# Nanobody mutants modelled against a DUF968 domain-containing protein

The target was a DUF968 domain-containing protein from Pseudomonadota.

Target sequence: MTRAEKDYLGRVAAIGCVLCKRLGYGETPAEIHHVREGQGMAQRAENWLAVPLCPEHHRGKTGIHGNRMALKQVKADEVDLLAWTIEELNS

Starting nanobody binder, numbered sequentially along the chain: EVQVVESGGGLVQPGGSLRLSCAASGFTLTGASDGVAWYRQAPGNQHERVAIILSDGRTSYPDSVKGRFTISRDNAKNTGYLQMNSLKSEDTAVYYCARIGFDDETGLVLLYWGQGTQVTVSS

Predicted starting complex, target first:
Amino acid sequence: MTRAEKDYLGRVAAIGCVLCKRLGYGETPAEIHHVREGQGMAQRAENWLAVPLCPEHHRGKTGIHGNRMALKQVKADEVDLLAWTIEELNS
Amino acid sequence: EVQVVESGGGLVQPGGSLRLSCAASGFTLTGASDGVAWYRQAPGNQHERVAIILSDGRTSYPDSVKGRFTISRDNAKNTGYLQMNSLKSEDTAVYYCARIGFDDETGLVLLYWGQGTQVTVSS
Repeated sequence: MTRAEKDYLGRVAAIGCVLCKRLGYGETPAEIHHVREGQGMAQRAENWLAVPLCPEHHRGKTGIHGNRMALKQVKADEVDLLAWTIEELNS
Repeated sequence: EVQVVESGGGLVQPGGSLRLSCAASGFTLTGASDGVAWYRQAPGNQHERVAIILSDGRTSYPDSVKGRFTISRDNAKNTGYLQMNSLKSEDTAVYYCARIGFDDETGLVLLYWGQGTQVTVSS
């Protein structure tokens, strides 16, 4: 992992959980969820598709690797999470 | 220098259709995987994202436009499009195209904005 990639992921993580923000829970420490690209051409080095989620929303029961209830509550999918992340980094 | 230019706005009656175009040029867009998004802003409101398409073709739309708006891209022309059907008076806004670019050297994800194109839906 390059220094630029490490620095970028640090900035993403520093946002805090984007789902917690949308649910009104305030700032919550986040870990990185990698949005999986489609097949084929999506394997290129430009794949910086990373979303900051707290452990519950990432790996927990209601999170993206669980039953996804937290995403359903805000009517969002992974593309929305990524869009919110990019918007935060450029605000 | 990256330039983003919207076109295709105008005055249309309710129920009508418009197709917006988002042409980009510049050294930083050649060969890079990027995304295209459309935002709109009506007077007195904040910007609202109305469509996004990722480099792998995945899209998302808010409920307010889902089923009526379709985002697409033509990579050979470096151009994104927003097809807007069944237009309503509430769709009246300035529409902005944003190009999402990843800078491998700095590790930054950047938004490049156009100047906006006015869409007015009125009888």

All structures and effects on binding were computed by a predictive model rather than measured.

## 1. T59G and L108Y

Binder Thr59 (CDR2) grazed target Asp77 and Val79, and Leu108 (CDR3) grazed target Arg11. Mutating them to glycine and tyrosine was computed to be strongly unfavorable relative to the start. No reliable complex emerged, which such marginal contacts did not explain.

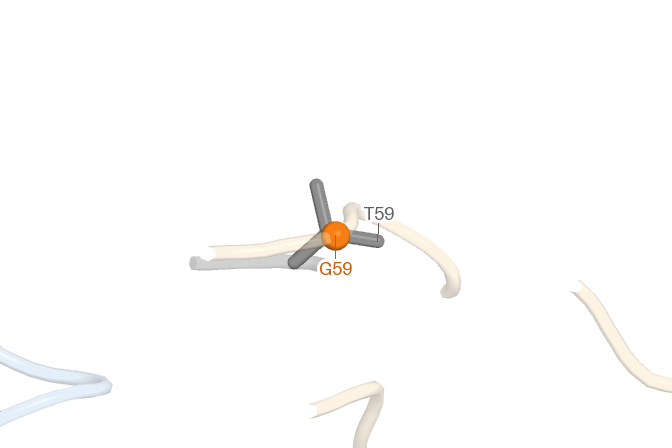
T59G overlaid on the earlier pose, with the old side chain gray and the new orange; target residues, blue in other close-ups, are too distant to appear. Throughout, dashed lines are the polar contacts of just the one model drawn; a bond that most other predictions lack is treated as absent in the text.

## 2. D56E and T106I

D56E lengthened a CDR2 acid lying near target Glu37, while T106I replaced a CDR3 threonine that brushed target Arg11. Computed binding fell sharply, and the starting design was kept. The mutant could not be placed with confidence; glutamate may have brought the two negative charges closer.

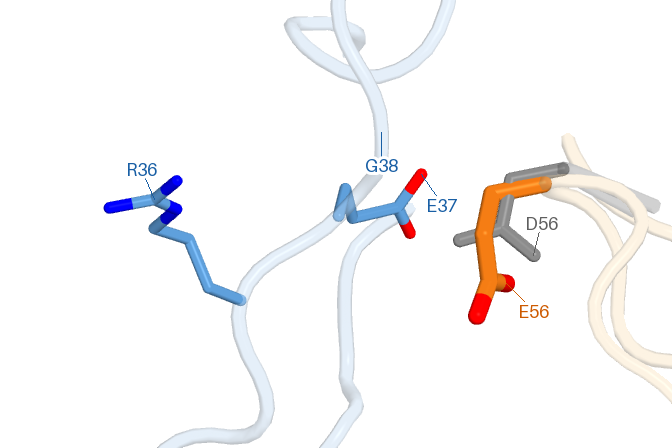
D56E overlaid on the earlier pose, with target Arg36, Glu37 and Gly38.

## 3. S55H and G107I

Binder Ser55 (CDR2) lightly touched target Glu37, and the Gly107 backbone (CDR3) hydrogen-bonded to target Arg11. Introducing histidine and isoleucine was expected to reduce affinity. The binding mode became uncertain, possibly because a β-branched residue restricted the loop conformation at 107.

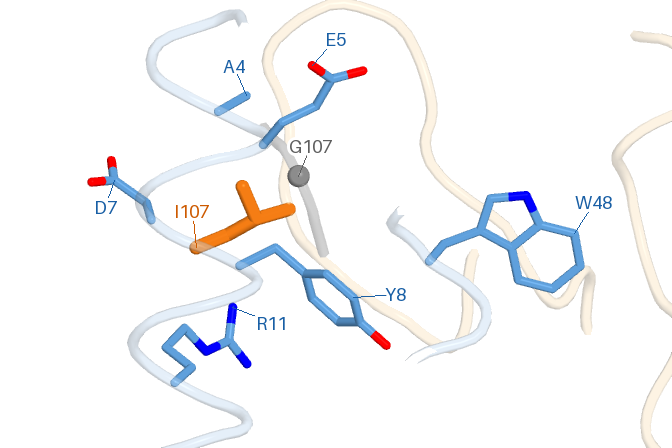
G107I with target Ala4, Tyr8, Arg11 and Trp48.

## 4. S33P and G107Y

Proline replaced binder Ser33 (CDR1), which grazed target Glu46, and tyrosine replaced Gly107, the backbone partner of target Arg11. The pair was expected to enhance affinity, and this mutant became the best design so far.

Tyr107 kept the backbone bond, packed against target Ala4, Glu5, Tyr8 and Asn47, and hydrogen-bonded to Asn47. Pro33 made no persistent contact but may have stiffened CDR1. Either mutation could have supplied the gain.

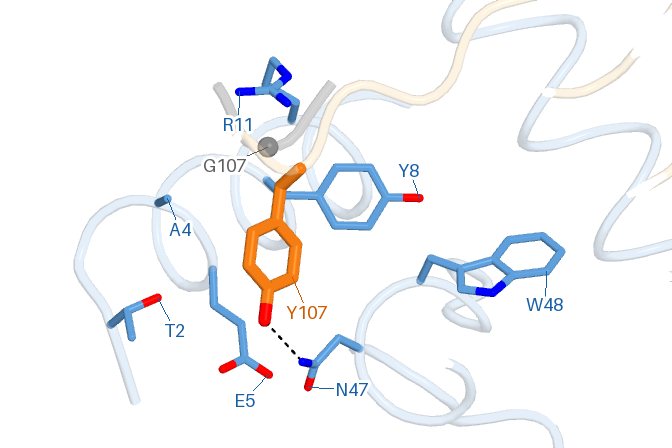
G107Y with target Ala4, Glu5, Tyr8, Arg11 and Asn47.

## 5. L54R and R58Q

In CDR2, Leu54 rested on target Val79 and Leu82. Binder Arg58 also touched Val79, formed a salt bridge with target Glu78 and hydrogen-bonded to the Arg36 backbone. The mutant was expected to be a much weaker binder than mutant 4. It had no dependable pose, plausibly because a charge entered a hydrophobic patch while a salt bridge was removed.

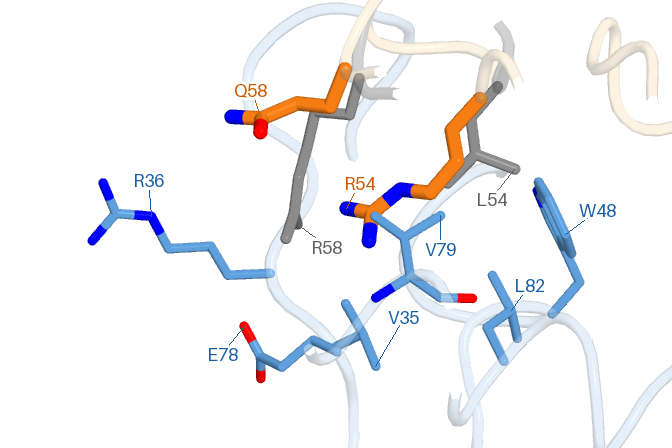
L54R and R58Q overlaid on the earlier pose, with target Arg36, Glu78, Val79 and Leu82.

## 6. I52L and F102W

Binder Ile52 (CDR2) lay against target Ala83, and Phe102 (CDR3) against target Trp48. Exchanging them for leucine and tryptophan was expected to hurt. The nanobody adopted a different pose, with Leu52 on target Ala14 and Trp102 on target Leu9 and His34. The original fit may therefore have depended on shape as well as hydrophobicity.

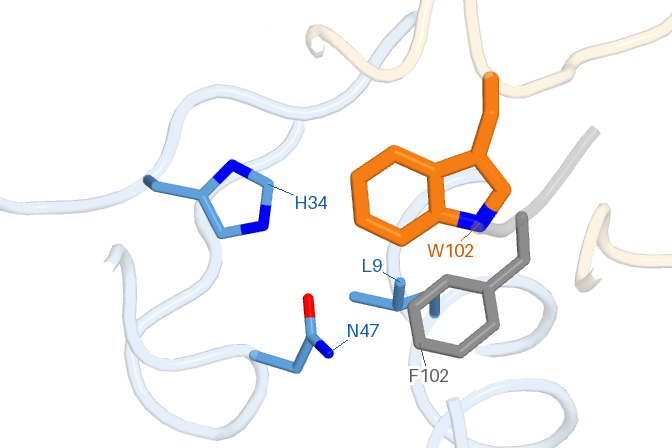
F102W with target Leu9, His34 and Asn47, the earlier binder overlaid on the new pose.

## 7. D56N and L111P

Binder Asp56 sat against the like-charged target Glu37 and hydrogen-bonded to the Gly38 backbone. Leu111 (CDR3) contacted target Ile86 and Asn90, bonding to the latter through its backbone. With asparagine and proline in their places, computed binding went down steeply. No convincing complex was obtained. Proline may have distorted CDR3, masking any benefit of neutralizing position 56.

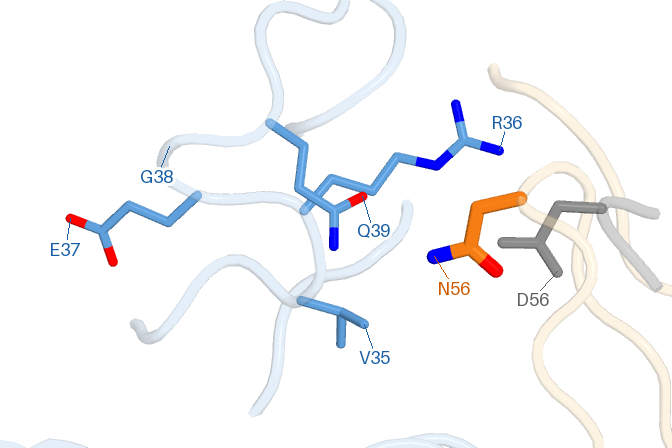
D56N with target Arg36, Glu37, Gly38 and Gln39.

## 8. I52M and R58Q

Methionine replaced binder Ile52 beside target Ala83, and glutamine replaced Arg58, the partner of target Arg36, Glu78 and Val79. The combination was computed to be highly unfavorable. Its pose was unresolved, as in the other R58Q mutant, suggesting a role for the salt bridge, although R58Q was never tested alone.

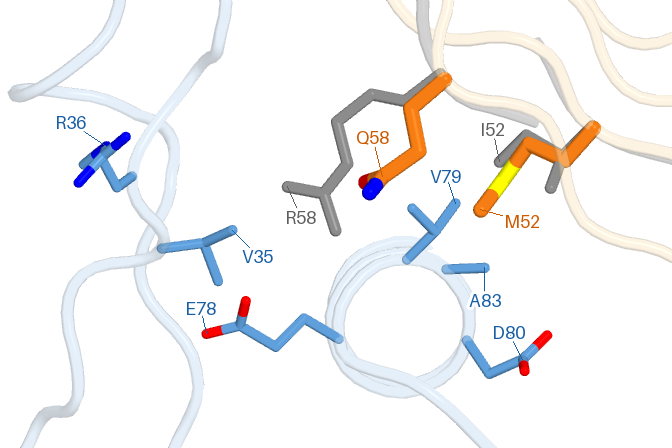
I52M and R58Q overlaid on the earlier pose, with target Arg36, Glu78, Val79 and Ala83.

## 9. Y107D and L110N

Binder Tyr107 covered target Ala4, Glu5, Tyr8 and Asn47, whereas Leu110 (CDR3) only skimmed target Asn90. Substituting aspartate and asparagine was expected to reduce affinity greatly. The model found no settled arrangement, perhaps because Asp107 brought negative charge toward target Glu5.

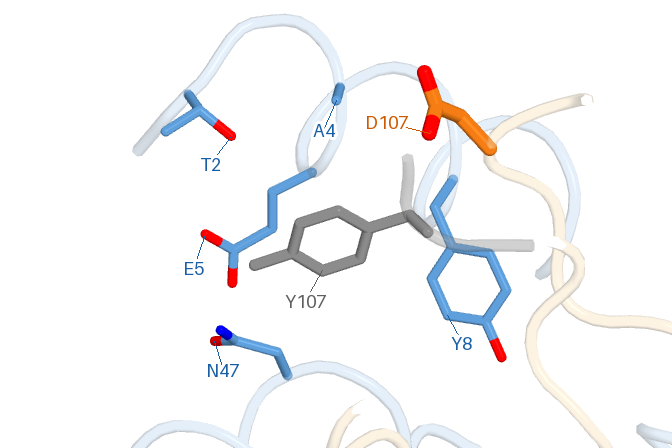
Y107D overlaid on the earlier pose, with target Ala4, Glu5, Tyr8 and Asn47.

## 10. D34S and Y107G

D34S shortened a CDR1 residue touching target Trp48, and Y107G removed the ring lying on target Ala4, Glu5, Tyr8 and Asn47. Computed binding was essentially unchanged, so mutant 4 remained the best design so far. Ser34 had no lasting contact, and Gly107 only brushed target Ala4, Tyr8 and Arg11. The tyrosine's packing thus appeared dispensable, unless D34S offset its loss.

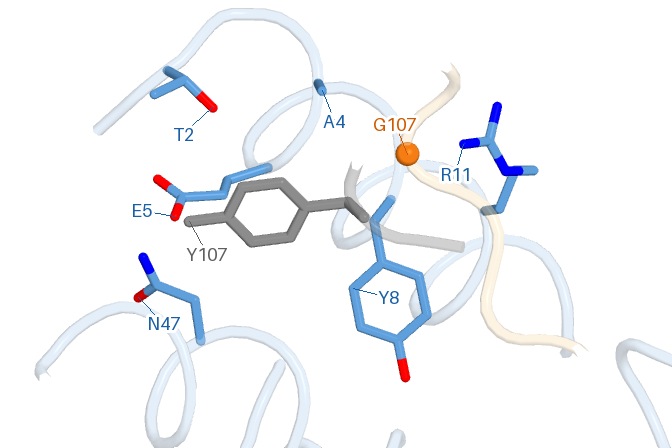
Y107G with target Ala4, Glu5, Tyr8, Arg11 and Asn47.

## 11. D56Q and D104Y

Two binder acids were replaced: Asp56, next to target Glu37 and Gly38, and Asp104 (CDR3), against target Arg44. The mutations were expected to help, and both were carried forward.

Gln56 packed against Glu37 and made a backbone hydrogen bond with it, while Tyr104 had no consistent partner. Relief of charge repulsion was a plausible reason, though the two contributions were not separated.

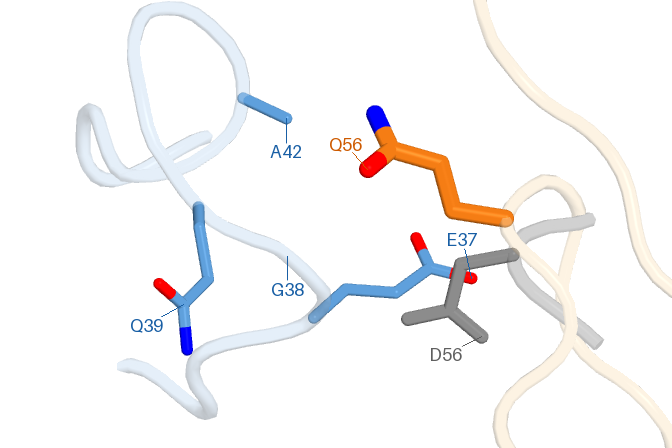
D56Q with target Glu37, Gly38, Gln39 and Ala42.

## 12. G35H and Y107G

Histidine replaced binder Gly35 (CDR1), which had no stable contact. Glycine replaced Tyr107, which lay on target Ala4, Glu5, Tyr8 and Asn47 and hydrogen-bonded to Glu5 and Arg11. Expected to be a stronger binder than mutant 11, this became the best design so far.

His35 lightly touched target Leu49, Leu82 and Ile86. Gly107 kept its backbone bond to Arg11, and binder Thr106 added another. Binder Val109 shifted to target Leu89, giving up Tyr8, Ile86 and a backbone bond to Asn90. Because Y107G brought no gain alongside D34S, histidine may have contributed by filling space near the hydrophobic patch or repositioning CDR3.

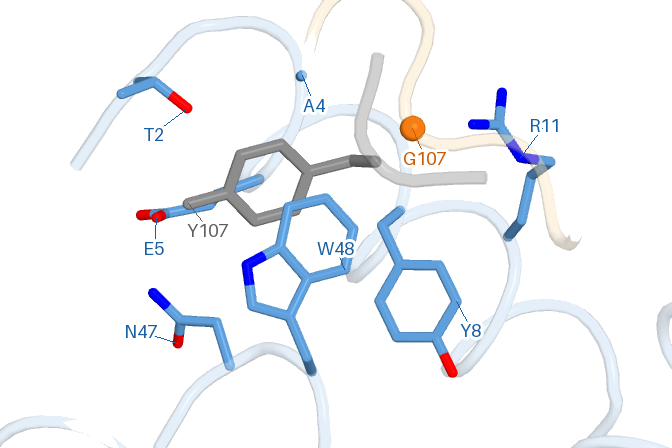
Y107G with target Glu5, Tyr8, Arg11, Asn47 and Trp48.

## 13. S60Y and L111I

Binder Ser60 (CDR2) hydrogen-bonded to target Asp77 and Asp80 and touched Val79, while Leu111 rested on target Asn90. Tyrosine and isoleucine at these sites were expected to hurt considerably relative to mutant 12. No trustworthy pose resulted. Tyrosine was probably too large to reproduce serine's bonds, although branching at 111 could also have interfered.

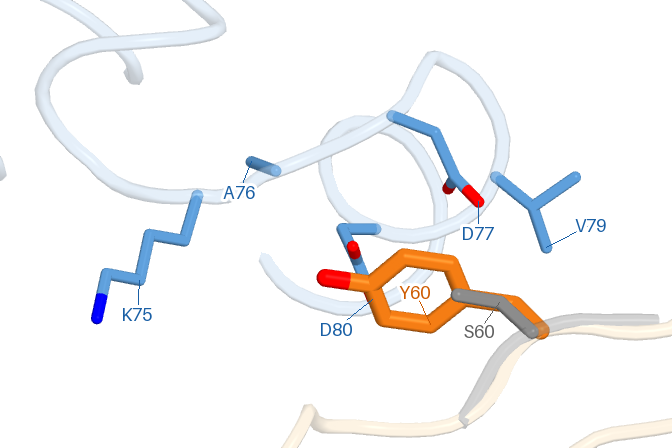
S60Y overlaid on the earlier pose, with target Asp77, Val79 and Asp80.

## 14. F102R and L108K

Positive charges were introduced at binder Phe102, which contacted target Tyr8 and Trp48, and at Leu108, which lay along target Arg11. Computed binding dropped markedly.

Arg102 retained only Trp48, and Lys108 had no regular contact. Binder Val109 regained Tyr8, but the Thr106 and Gly107 bonds to Arg11 disappeared, as did a bond from Ser55 to target Glu37. Lost aromatic packing and repulsion from Arg11 were both likely factors.

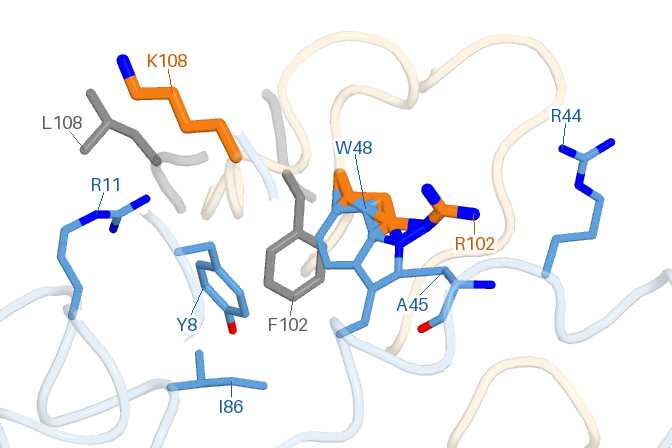
F102R and L108K with target Tyr8, Arg11, Arg44 and Trp48.

## 15. S55R and E105K

Binder Ser55 hydrogen-bonded to target Glu37 through both backbone and side-chain contacts, and Glu105 (CDR3) grazed target Ala4. Arginine and lysine here were computed to be roughly neutral and were not retained. Arg55 formed a salt bridge with target Glu46, possibly compensating for the lost Glu37 bonds, while Lys105 stayed in marginal contact with Ala4.

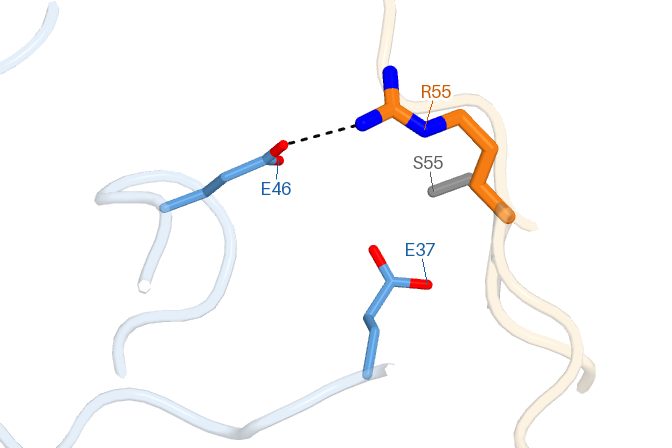
S55R with target Glu37 and Glu46.

## 16. I52L and T59N

In the best design so far, Ile52 only brushed target Val79 and Ala83, and Thr59 brushed target Asp77 and Val79. The two mutations were computed to be unfavorable.

Leu52 packed more fully on both partners, and Asn59 kept the same light contacts. However, binder Tyr39 lost its packing on target Glu87, and Ser60 its bond to Asp77. Closer packing at one site may have displaced its neighbors.

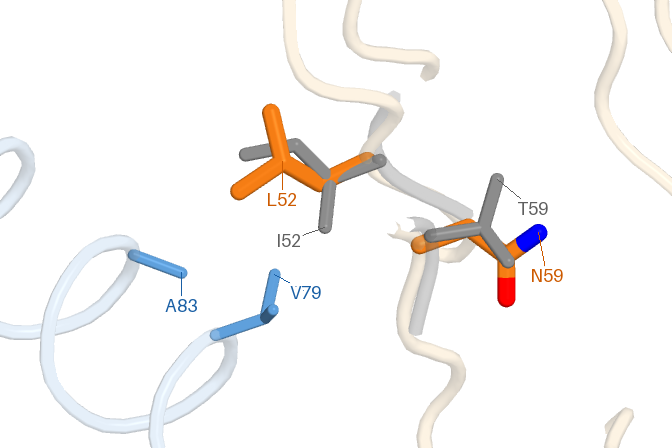
I52L and T59N with target Val79 and Ala83.

## 17. S55Y and I100N

Tyrosine replaced binder Ser55, which bonded to target Glu37, and asparagine replaced Ile100 (CDR3), which sat on target Ile86. A large reduction in affinity was expected.

Tyr55 scarcely reached Glu37, while Asn100 remained against Ile86. Binder Ser60 lost its bond to target Asp77, and Val109 picked up target Tyr8. A polar amide on a hydrophobic surface was a likely liability, though the bulk of Tyr55 may also have mattered.

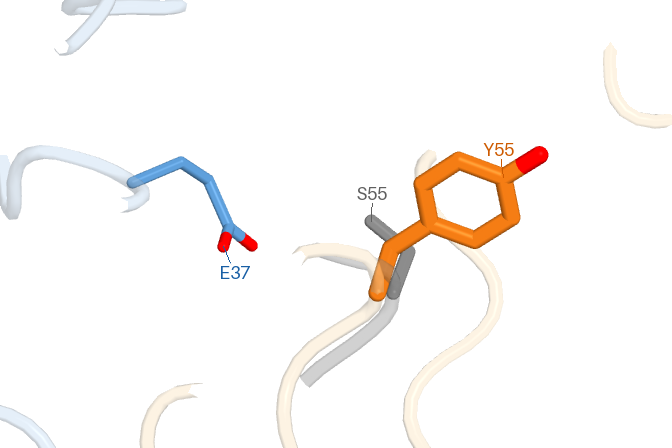
S55Y with target Glu37.

## 18. S55N and L111R

Binder Ser55, the partner of target Glu37, became asparagine, and Leu111, against target Asn90, became arginine. Expected affinity stayed about the same, and neither mutation was adopted. Asn55 only grazed Glu37, whereas Arg111 lay along target Ile86 and Asn90 and hydrogen-bonded to Asn90. These changes may have balanced each other.

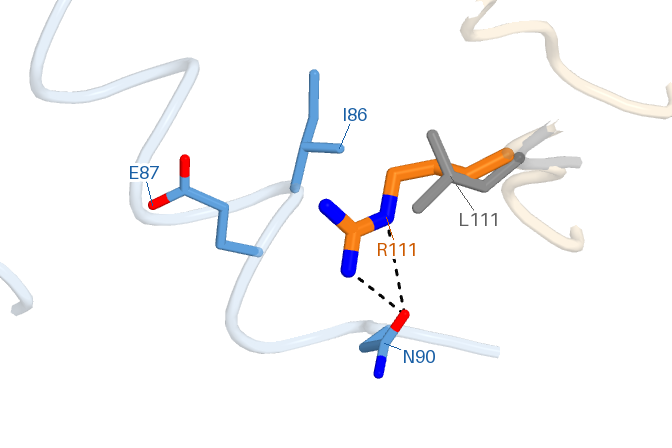
L111R with target Ile86, Glu87 and Asn90.

## Final design and target preferences

Mutant 12 was the best overall and was expected to be a much stronger binder than the start. It carried S33P, G35H, D56Q and D104Y, with position 107 back at glycine.

Final sequence: EVQVVESGGGLVQPGGSLRLSCAASGFTLTGAPDHVAWYRQAPGNQHERVAIILSQGRTSYPDSVKGRFTISRDNAKNTGYLQMNSLKSEDTAVYYCARIGFDYETGLVLLYWGQGTQVTVSS

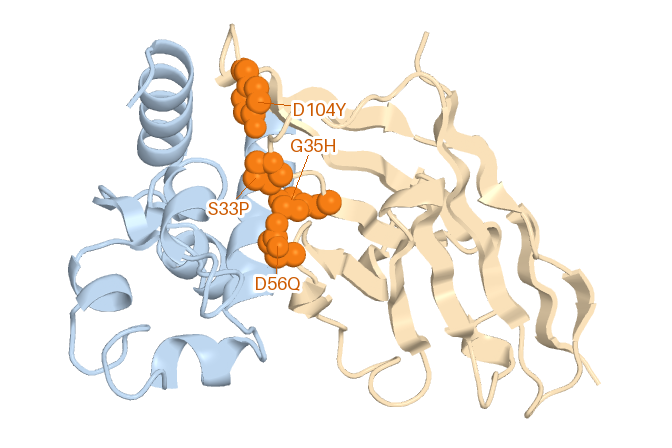
The final complex, with the target pale blue, the binder pale orange and side chains differing from the start as orange spheres.

The predictions favored hydrophobic binder residues against target Val79, Leu82, Ile86 and Leu89, supplied by Leu54, Ile100 and Val109. Basic and hydroxyl groups engaged the surrounding target acids: framework Arg49 paired with Asp80 and Glu87, framework Tyr39 with Glu87, Arg58 with Glu78, and the small Ser60 with Asp77 and Asp80. Beside target Glu37, the favored design offered neutral, polar Ser55 and Gln56.

Rings suited target Trp48, which binder Pro33, Phe102 and Tyr104 all contacted in the final model. Target Arg11 was held by binder Leu108 and the backbone at 106 and 107, with no need for a side chain at 107. Binder positions 55, 105 and 111 tolerated some polar or charged replacements.

Because mutations came in pairs, individual preferences remained inferences. The predictions disfavored mutants with charged or polar residues at hydrophobic positions 54, 100, 102 and 108, acids at 56 or 107, or loss of Arg58. They also argued against bulk at 60, proline at 111 and reshaping Ile52.